User: The target is RNA 2',3'-cyclic phosphodiesterase from Hymenobacteraceae.

Target sequence: MQEHLRLFVAVPLPNNLLDYLLSAREAFDSNAIRMVPAQNLHLTLFFIGNVPAIKEIPIINHLKEIAQQYQPFTLTLEQLEPGPKRSAPRLIWARFQALAAFEKLSLDLANVFSPNPSKHDKFIPHVTVCRFKKEIRPAHNMPLVQPSEKLMFPVKSLALWQSVLGSPHPVYTVVQEFPLGKQPRQGDLT

Starting binder: VSEFADFNRAGRIYNLLQGYYYSKQRGGSDAEYYEEQLLDALSDGDDSESSEESIDEAFDEYFI

Computed backbone of the complex, before any changes:
Amino acid sequence: MQEHLRLFVAVPLPNNLLDYLLSAREAFDSNAIRMVPAQNLHLTLFFIGNVPAIKEIPIINHLKEIAQQYQPFTLTLEQLEPGPKRSAPRLIWARFQALAAFEKLSLDLANVFSPNPSKHDKFIPHVTVCRFKKEIRPAHNMPLVQPSEKLMFPVKSLALWQSVLGSPHPVYTVVQEFPLGKQPRQGDLT
Amino acid sequence: VSEFADFNRAGRIYNLLQGYYYSKQRGGSDAEYYEEQLLDALSDGDDSESSEESIDEAFDEYFI
Repeated sequence: MQEHLRLFVAVPLPNNLLDYLLSAREAFDSNAIRMVPAQNLHLTLFFIGNVPAIKEIPIINHLKEIAQQYQPFTLTLEQLEPGPKRSAPRLIWARFQALAAFEKLSLDLANVFSPNPSKHDKFIPHVTVCRFKKEIRPAHNMPLVQPSEKLMFPVKSLALWQSVLGSPHPVYTVVQEFPLGKQPRQGDLT
Repeated sequence: VSEFADFNRAGRIYNLLQGYYYSKQRGGSDAEYYEEQLLDALSDGDDSESSEESIDEAFDEYFI
């Protein structure tokens, strides 16, 4: 019997951003949407998919190598909005301003785990906060929700996540977190 | 390369969805390229169904 894991690469949210998103998303509350559980919120970098469990170690090794090649970077929240298309939305996401460092990291992950290399390097930095129910039409004229002050997301690590079947929703868990950049060895700092 | 070849379909679909919706937001001609590639990846050799609705349904599954 071949065991499989459903894996993706993402960044866990800092508490201040998480608290803001949980509050701000209430502007979209309706019978047409499902709130994403707070513990499942994340900034997606790449979806690896269902893999044989024996591949977990090679995946971890690749993620460690990739993480060492990138310096921490900071995203700036643009707004919460219906996505991916405003006219036919499937979710509400917190969309961040485009950033070359995010796009390059996402592209490197895609090139490692999807050997049909992407010719396109545009990756939308986002955190999904709500999803629409299939059986209910989305409301017309949903709002755009902007933060009252600039909200930044310092990205200092990436993580391997697992999606595990659960009731009433999947449970997303962090398998391992990988600091970005070359890390000083313990004892090297004064 | 071949280390992940047997199960990289989901990552390909995710990547194509990123490109597709980015180009749709900007109104560029690249959207047709991404649509063709997405429908090919989703059909798995069955070309009897092809539509924007199929891509939106894939979005729910693959845009994690």

All structures and effects on binding here are computed, not measured. Does the binder edit E3S/A10R leave predicted binding unchanged?

Expert: No, predicted binding falls sharply. Binder E3 hydrogen-bonds to target K55 and H62, and A10 rests against target F47. The variant has no reliable pose, so either shortening E3 or crowding F47 with arginine could be responsible. The starting binder remains the template.

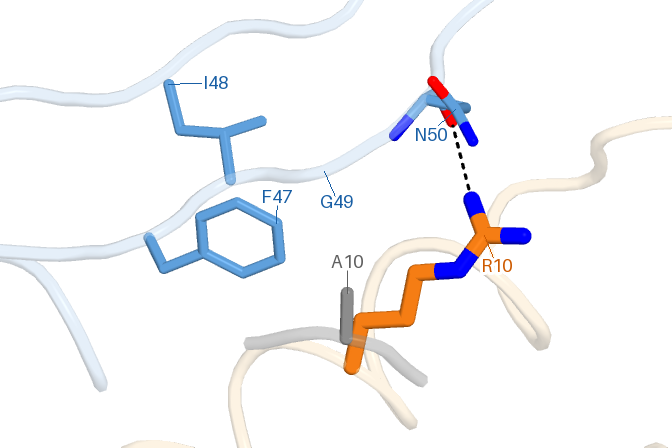
A10R near target F47, I48, G49 and N50, with the old side chain gray, the new one orange and target residues blue. Here and below, any dashes link polar atoms that lie close in one sampled model; only those that persist from model to model count as bonds in the text.

User: Can you tell me whether R12L/D60E improves or worsens predicted binding?

Expert: It worsens it. In the first helix, R12 only grazes the target, whereas L12 contacts target S114 and N116. In the third, E60 keeps the salt bridge to target R90 and adds a backbone hydrogen bond to R131. These gains don't explain the decline, and the template stays.

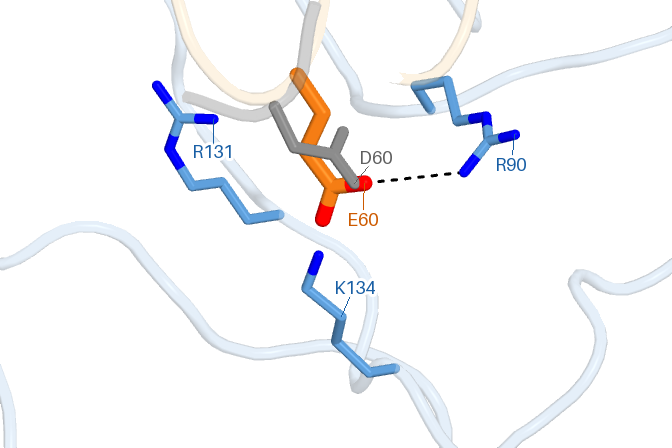
D60E with target R90, R131 and K134.

User: Is complex formation favoured or disfavoured by N8T/A10F?

Expert: Disfavoured, the model predicts. T8 extends its contact from target S114 to F113 and P115, and F10 reaches beyond F47 to G49 and N50. However, binder Y62 loses F47, perhaps because the new ring disturbs packing there. Neither edit is kept.

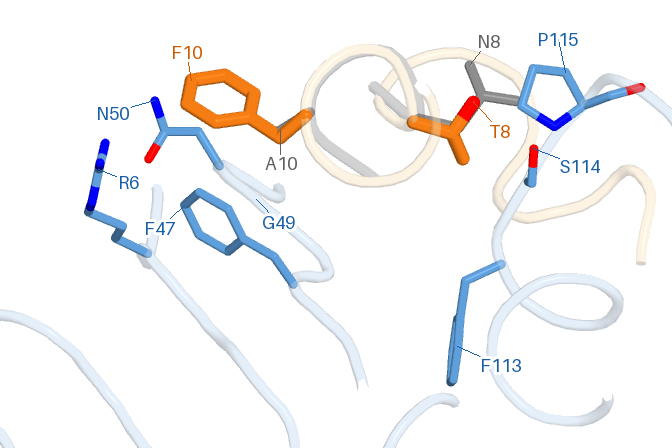
N8T/A10F with target F47, G49, N50, F113, S114 and P115.

User: Does N8Y/Y14I leave predicted binding unchanged?

Expert: No, it drops steeply, and the model finds no convincing pose. Binder Y14 lies against target T44, F46 and F47, a patch that isoleucine may cover poorly. Tyrosine could also be too bulky at position 8, beside target S114. The template is unchanged.

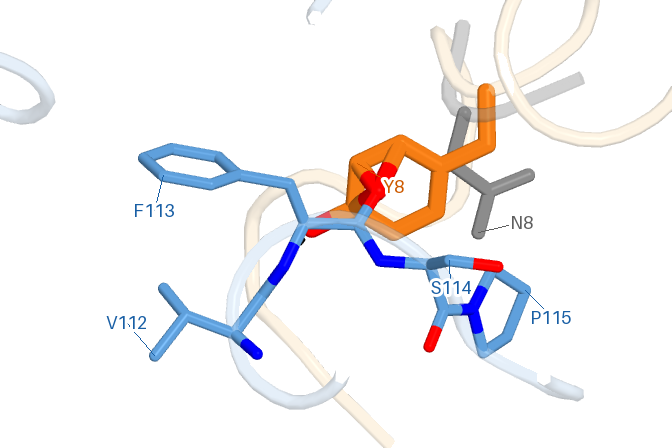
N8Y with target V112, F113, S114 and P115.

User: Does Y34F/D60N improve or worsen predicted binding?

Expert: It worsens it. F34, in the second helix, still touches target H120 but lacks the hydroxyl that hydrogen-bonded to it. Neutral N60 gives up the salt bridge to target R90. Either loss could matter, and a new bridge from binder E57 to target K134 doesn't rescue the design.

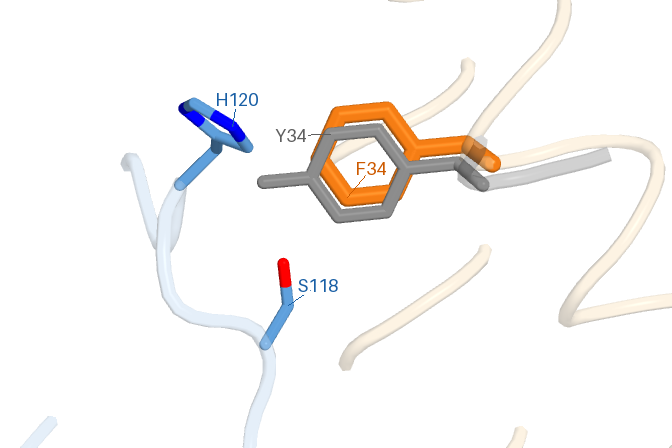
Y34F with target S118 and H120.

User: Is complex formation favoured or disfavoured by Y14D/Y22N?

Expert: Strongly disfavoured in the prediction, with no dependable pose. The first helix loses two rings: Y14 from target T44, F46 and F47, and Y22 from target K122 and I124. Short polar side chains probably cannot cover these surfaces, and aspartate puts a charge beside phenylalanines. Both tyrosines stay.

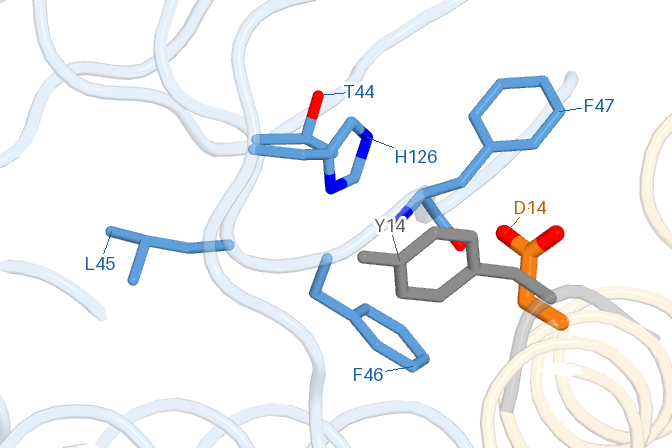
Y14D, laid onto the earlier design's pose, with target T44, F46, F47 and H126.

User: Does N8L/Q18N leave predicted binding unchanged?

Expert: No, it goes down. L8 adds contacts with target F113 and P115. Binder Q18 lies against target F123 and I124 and hydrogen-bonds to the I124 backbone, while N18 retains only F123. The shorter amide probably cannot reach, though leucine may share the blame. The template stays.

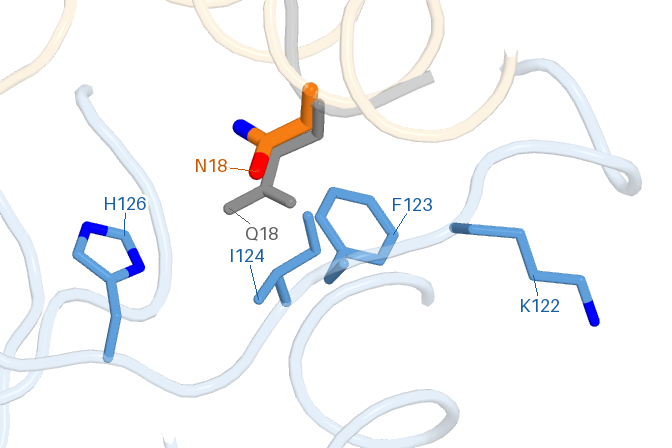
Q18N with target K122, F123, I124 and H126.

User: Can you tell me whether R12N/I64F improves or worsens predicted binding?

Expert: It worsens it. Position 12 remains at the fringe. The binder's terminal I64 sits against target F8, F47 and Y172, with a backbone hydrogen bond to H42. F64 keeps that packing and adds R6, but its backbone bonds to T44 instead, suggesting that the ring displaces the terminus. Neither edit is kept.

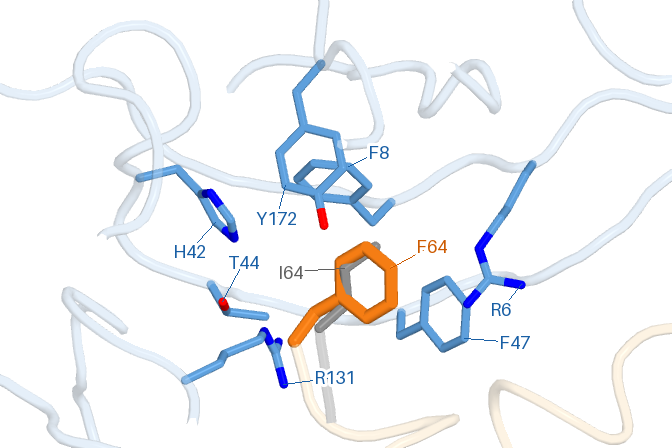
I64F with target R6, F8, H42, T44, F47 and Y172.

User: Is complex formation favoured or disfavoured by D56E/I64V?

Expert: Strongly favoured, by prediction. In the third helix, D56 hardly reaches target R90, whereas the longer E56 lies against it. V64 gives up target Y172 but keeps F8, F47 and the H42 bond. Binder Y14 also gains target H126, and Q18 a bond to the K122 backbone. A smaller terminus may let the binder settle better, though the edits' contributions can't be separated. This design becomes the template.

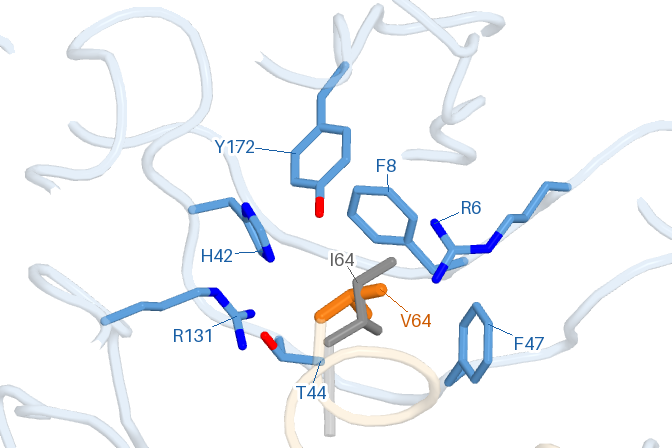
I64V with target F8, H42, F47 and Y172.

User: Does S2T/F7Y leave predicted binding unchanged?

Expert: No, it falls a long way. Position 2 has no lasting target contact either way. Binder F7, just before the first helix, touches target V51, P52 and K55, but Y7 keeps only P52. The Y14 contact with target H126 and the Q18 bond to K122 also vanish, suggesting a wider shift. The template stays.

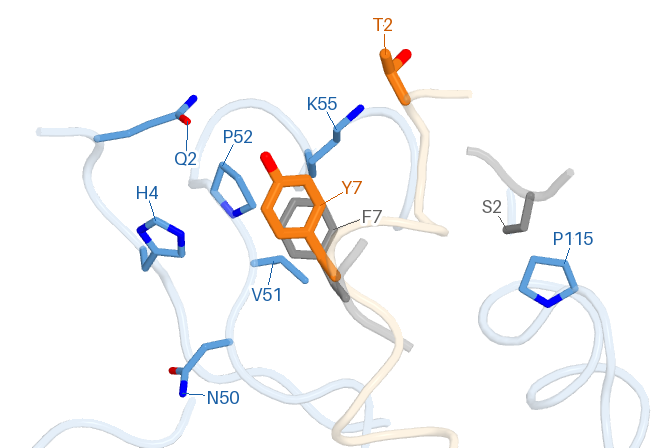
S2T/F7Y with target Q2, H4, V51, P52 and K55.

User: Does G11A/N15R improve or worsen predicted binding?

Expert: It worsens it. A11 touches target F46, I48 and F113 but loses glycine's backbone hydrogen bond to F47. R15 trades contact with target F46 for hydrogen bonds to A110, N111 and S114 and a salt bridge to D121. The added bulk may shift the helix, since binder Y14 again loses H126 and Q18 its K122 bond. Neither edit is kept.

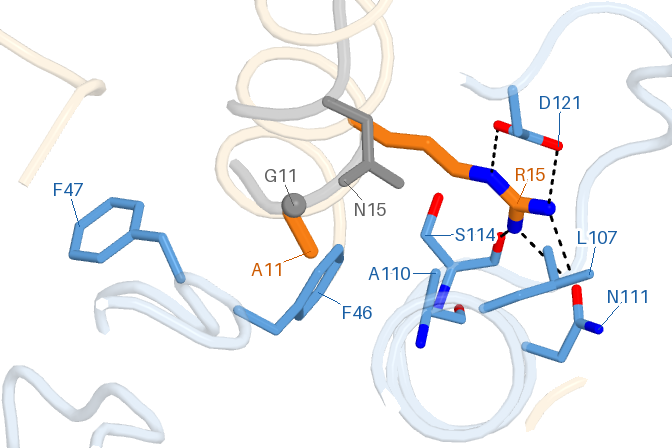
G11A/N15R with target F46, F47, A110, N111, S114 and D121.

User: Is complex formation favoured or disfavoured by Q25E/E35R?

Expert: Heavily disfavoured, the model says. Binder Q25 rests on target E81 and hydrogen-bonds to the backbone at P82 and P84. E25 loses all of that and merely brushes R95. Repulsion from E81 is a plausible cause. Position 35 has no stable target contact, though its charge reversal could act indirectly. The template holds.

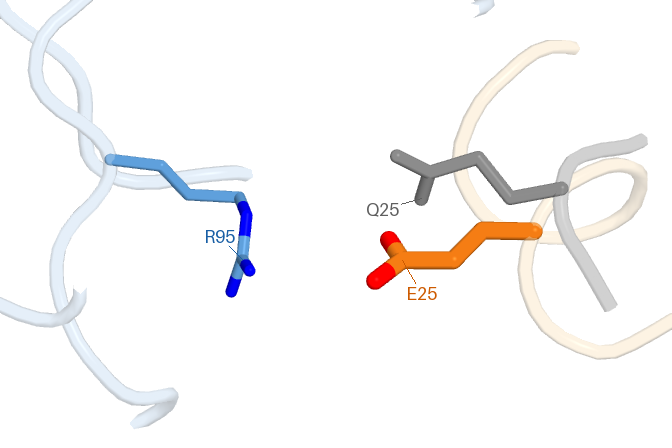
Q25E with target R95, the old binder laid onto the new pose.

User: Does N15R/Q18N leave predicted binding unchanged?

Expert: No, it decreases. R15 again forms its polar network, including the bridge to target D121, and this time keeps F46. N18 loses the hydrogen bonds to the backbone of target K122 and I124. Both edits have now appeared in two weaker designs, though never alone, and neither is carried forward.

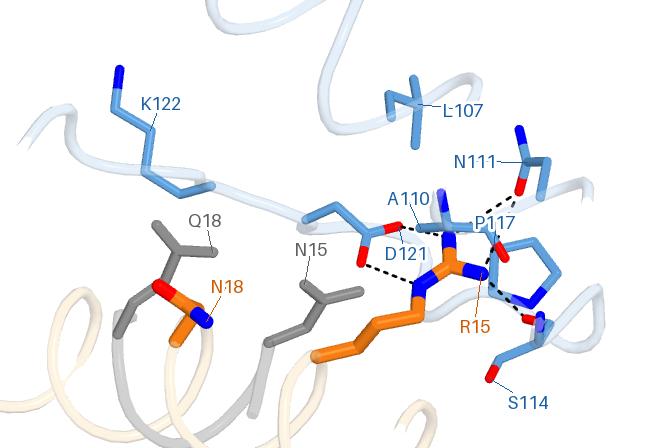
N15R/Q18N with target A110, N111, S114, D121 and K122.

User: Can you tell me whether N8A/E56L improves or worsens predicted binding?

Expert: It improves it. A8 keeps its contact with target S114 and adds a backbone hydrogen bond to it. L56 touches target P84 as well as R90, so nonpolar reach may matter more here than charge. Alanine also suits a helix, but either edit could supply the gain. Binder G11 loses its bond to target F47, which therefore seems dispensable. This becomes the template.

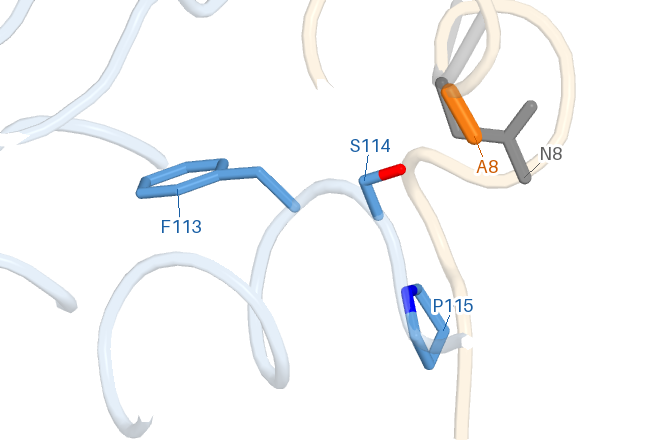
N8A with target F113, S114 and P115.

User: Is complex formation favoured or disfavoured by F7Y/E36Q?

Expert: Neither; predicted formation is about the same. Y7 keeps target V51 and P52 while losing K55, and position 36 makes no persistent contact. Tyrosine is tolerated here, so the drop with S2T/F7Y may reflect the other edit or the earlier template. The current template stays.

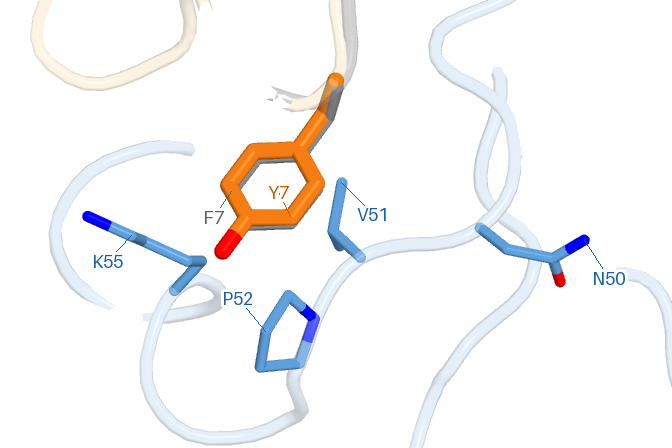
F7Y with target N50, V51, P52 and K55.

User: Does A8M/F63S leave predicted binding unchanged?

Expert: No, it drops sharply. Near the binder's C-terminus, F63 nestles against target L91, W93 and H126. S63 hydrogen-bonds to R131 but abandons that largely aromatic patch. M8 leaves target S114 for F46, I48 and F113, while binder E3 loses its bond to target H62. Both the missing ring and the added bulk could contribute, and neither edit is kept.

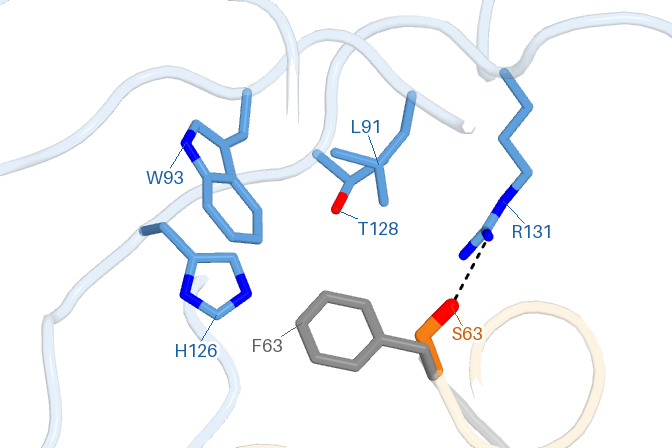
F63S with target L91, W93, H126 and R131.

User: Which design is best overall, and what does this target want from a binder?

Expert: The best is the current template, N8A/D56L/I64V relative to the start, with far better predicted binding and a confidently modelled interface.

Final binder: VSEFADFARAGRIYNLLQGYYYSKQRGGSDAEYYEEQLLDALSDGDDSESSEESILEAFDEYFV

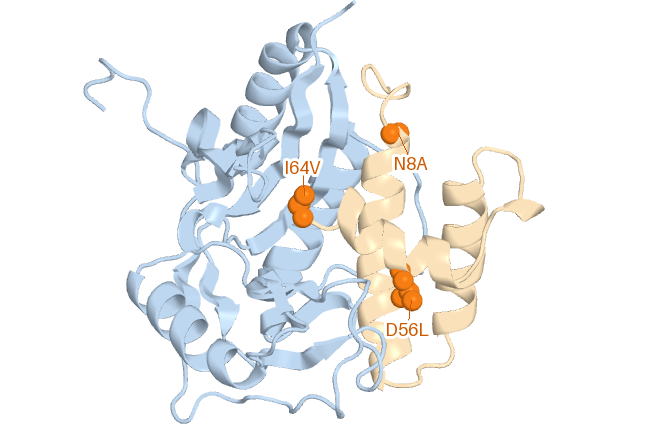
The whole final complex, with the target pale blue, the binder pale orange and the side chains that differ from the start as orange spheres.

Because the edits come in pairs, preferences at single positions are inferences. The predictions favour keeping aromatic rings at binder Y14, against target F46, F47 and H126; at Y22, against K122 and I124; and at F63, against L91, W93 and H126. Binder F4 and Y21 also pack extensively, though neither is tested.

They favour glutamines at binder positions 18 and 25 to hydrogen-bond to the target backbone, Y34 beside target H120, and aspartate at 60 to pair with target R90. Small residues appear to suit the close approaches: alanine at 8 and 10, glycine at 11 and valine at 64. Leucine at 56 covers target P84 and R90.

The predictions argue against bulk at those small positions, short polar replacements for the rings, arginine at 15 and a negative charge beside target E81. Extra contacts alone are a poor guide, since several designs gain them and still lose predicted binding.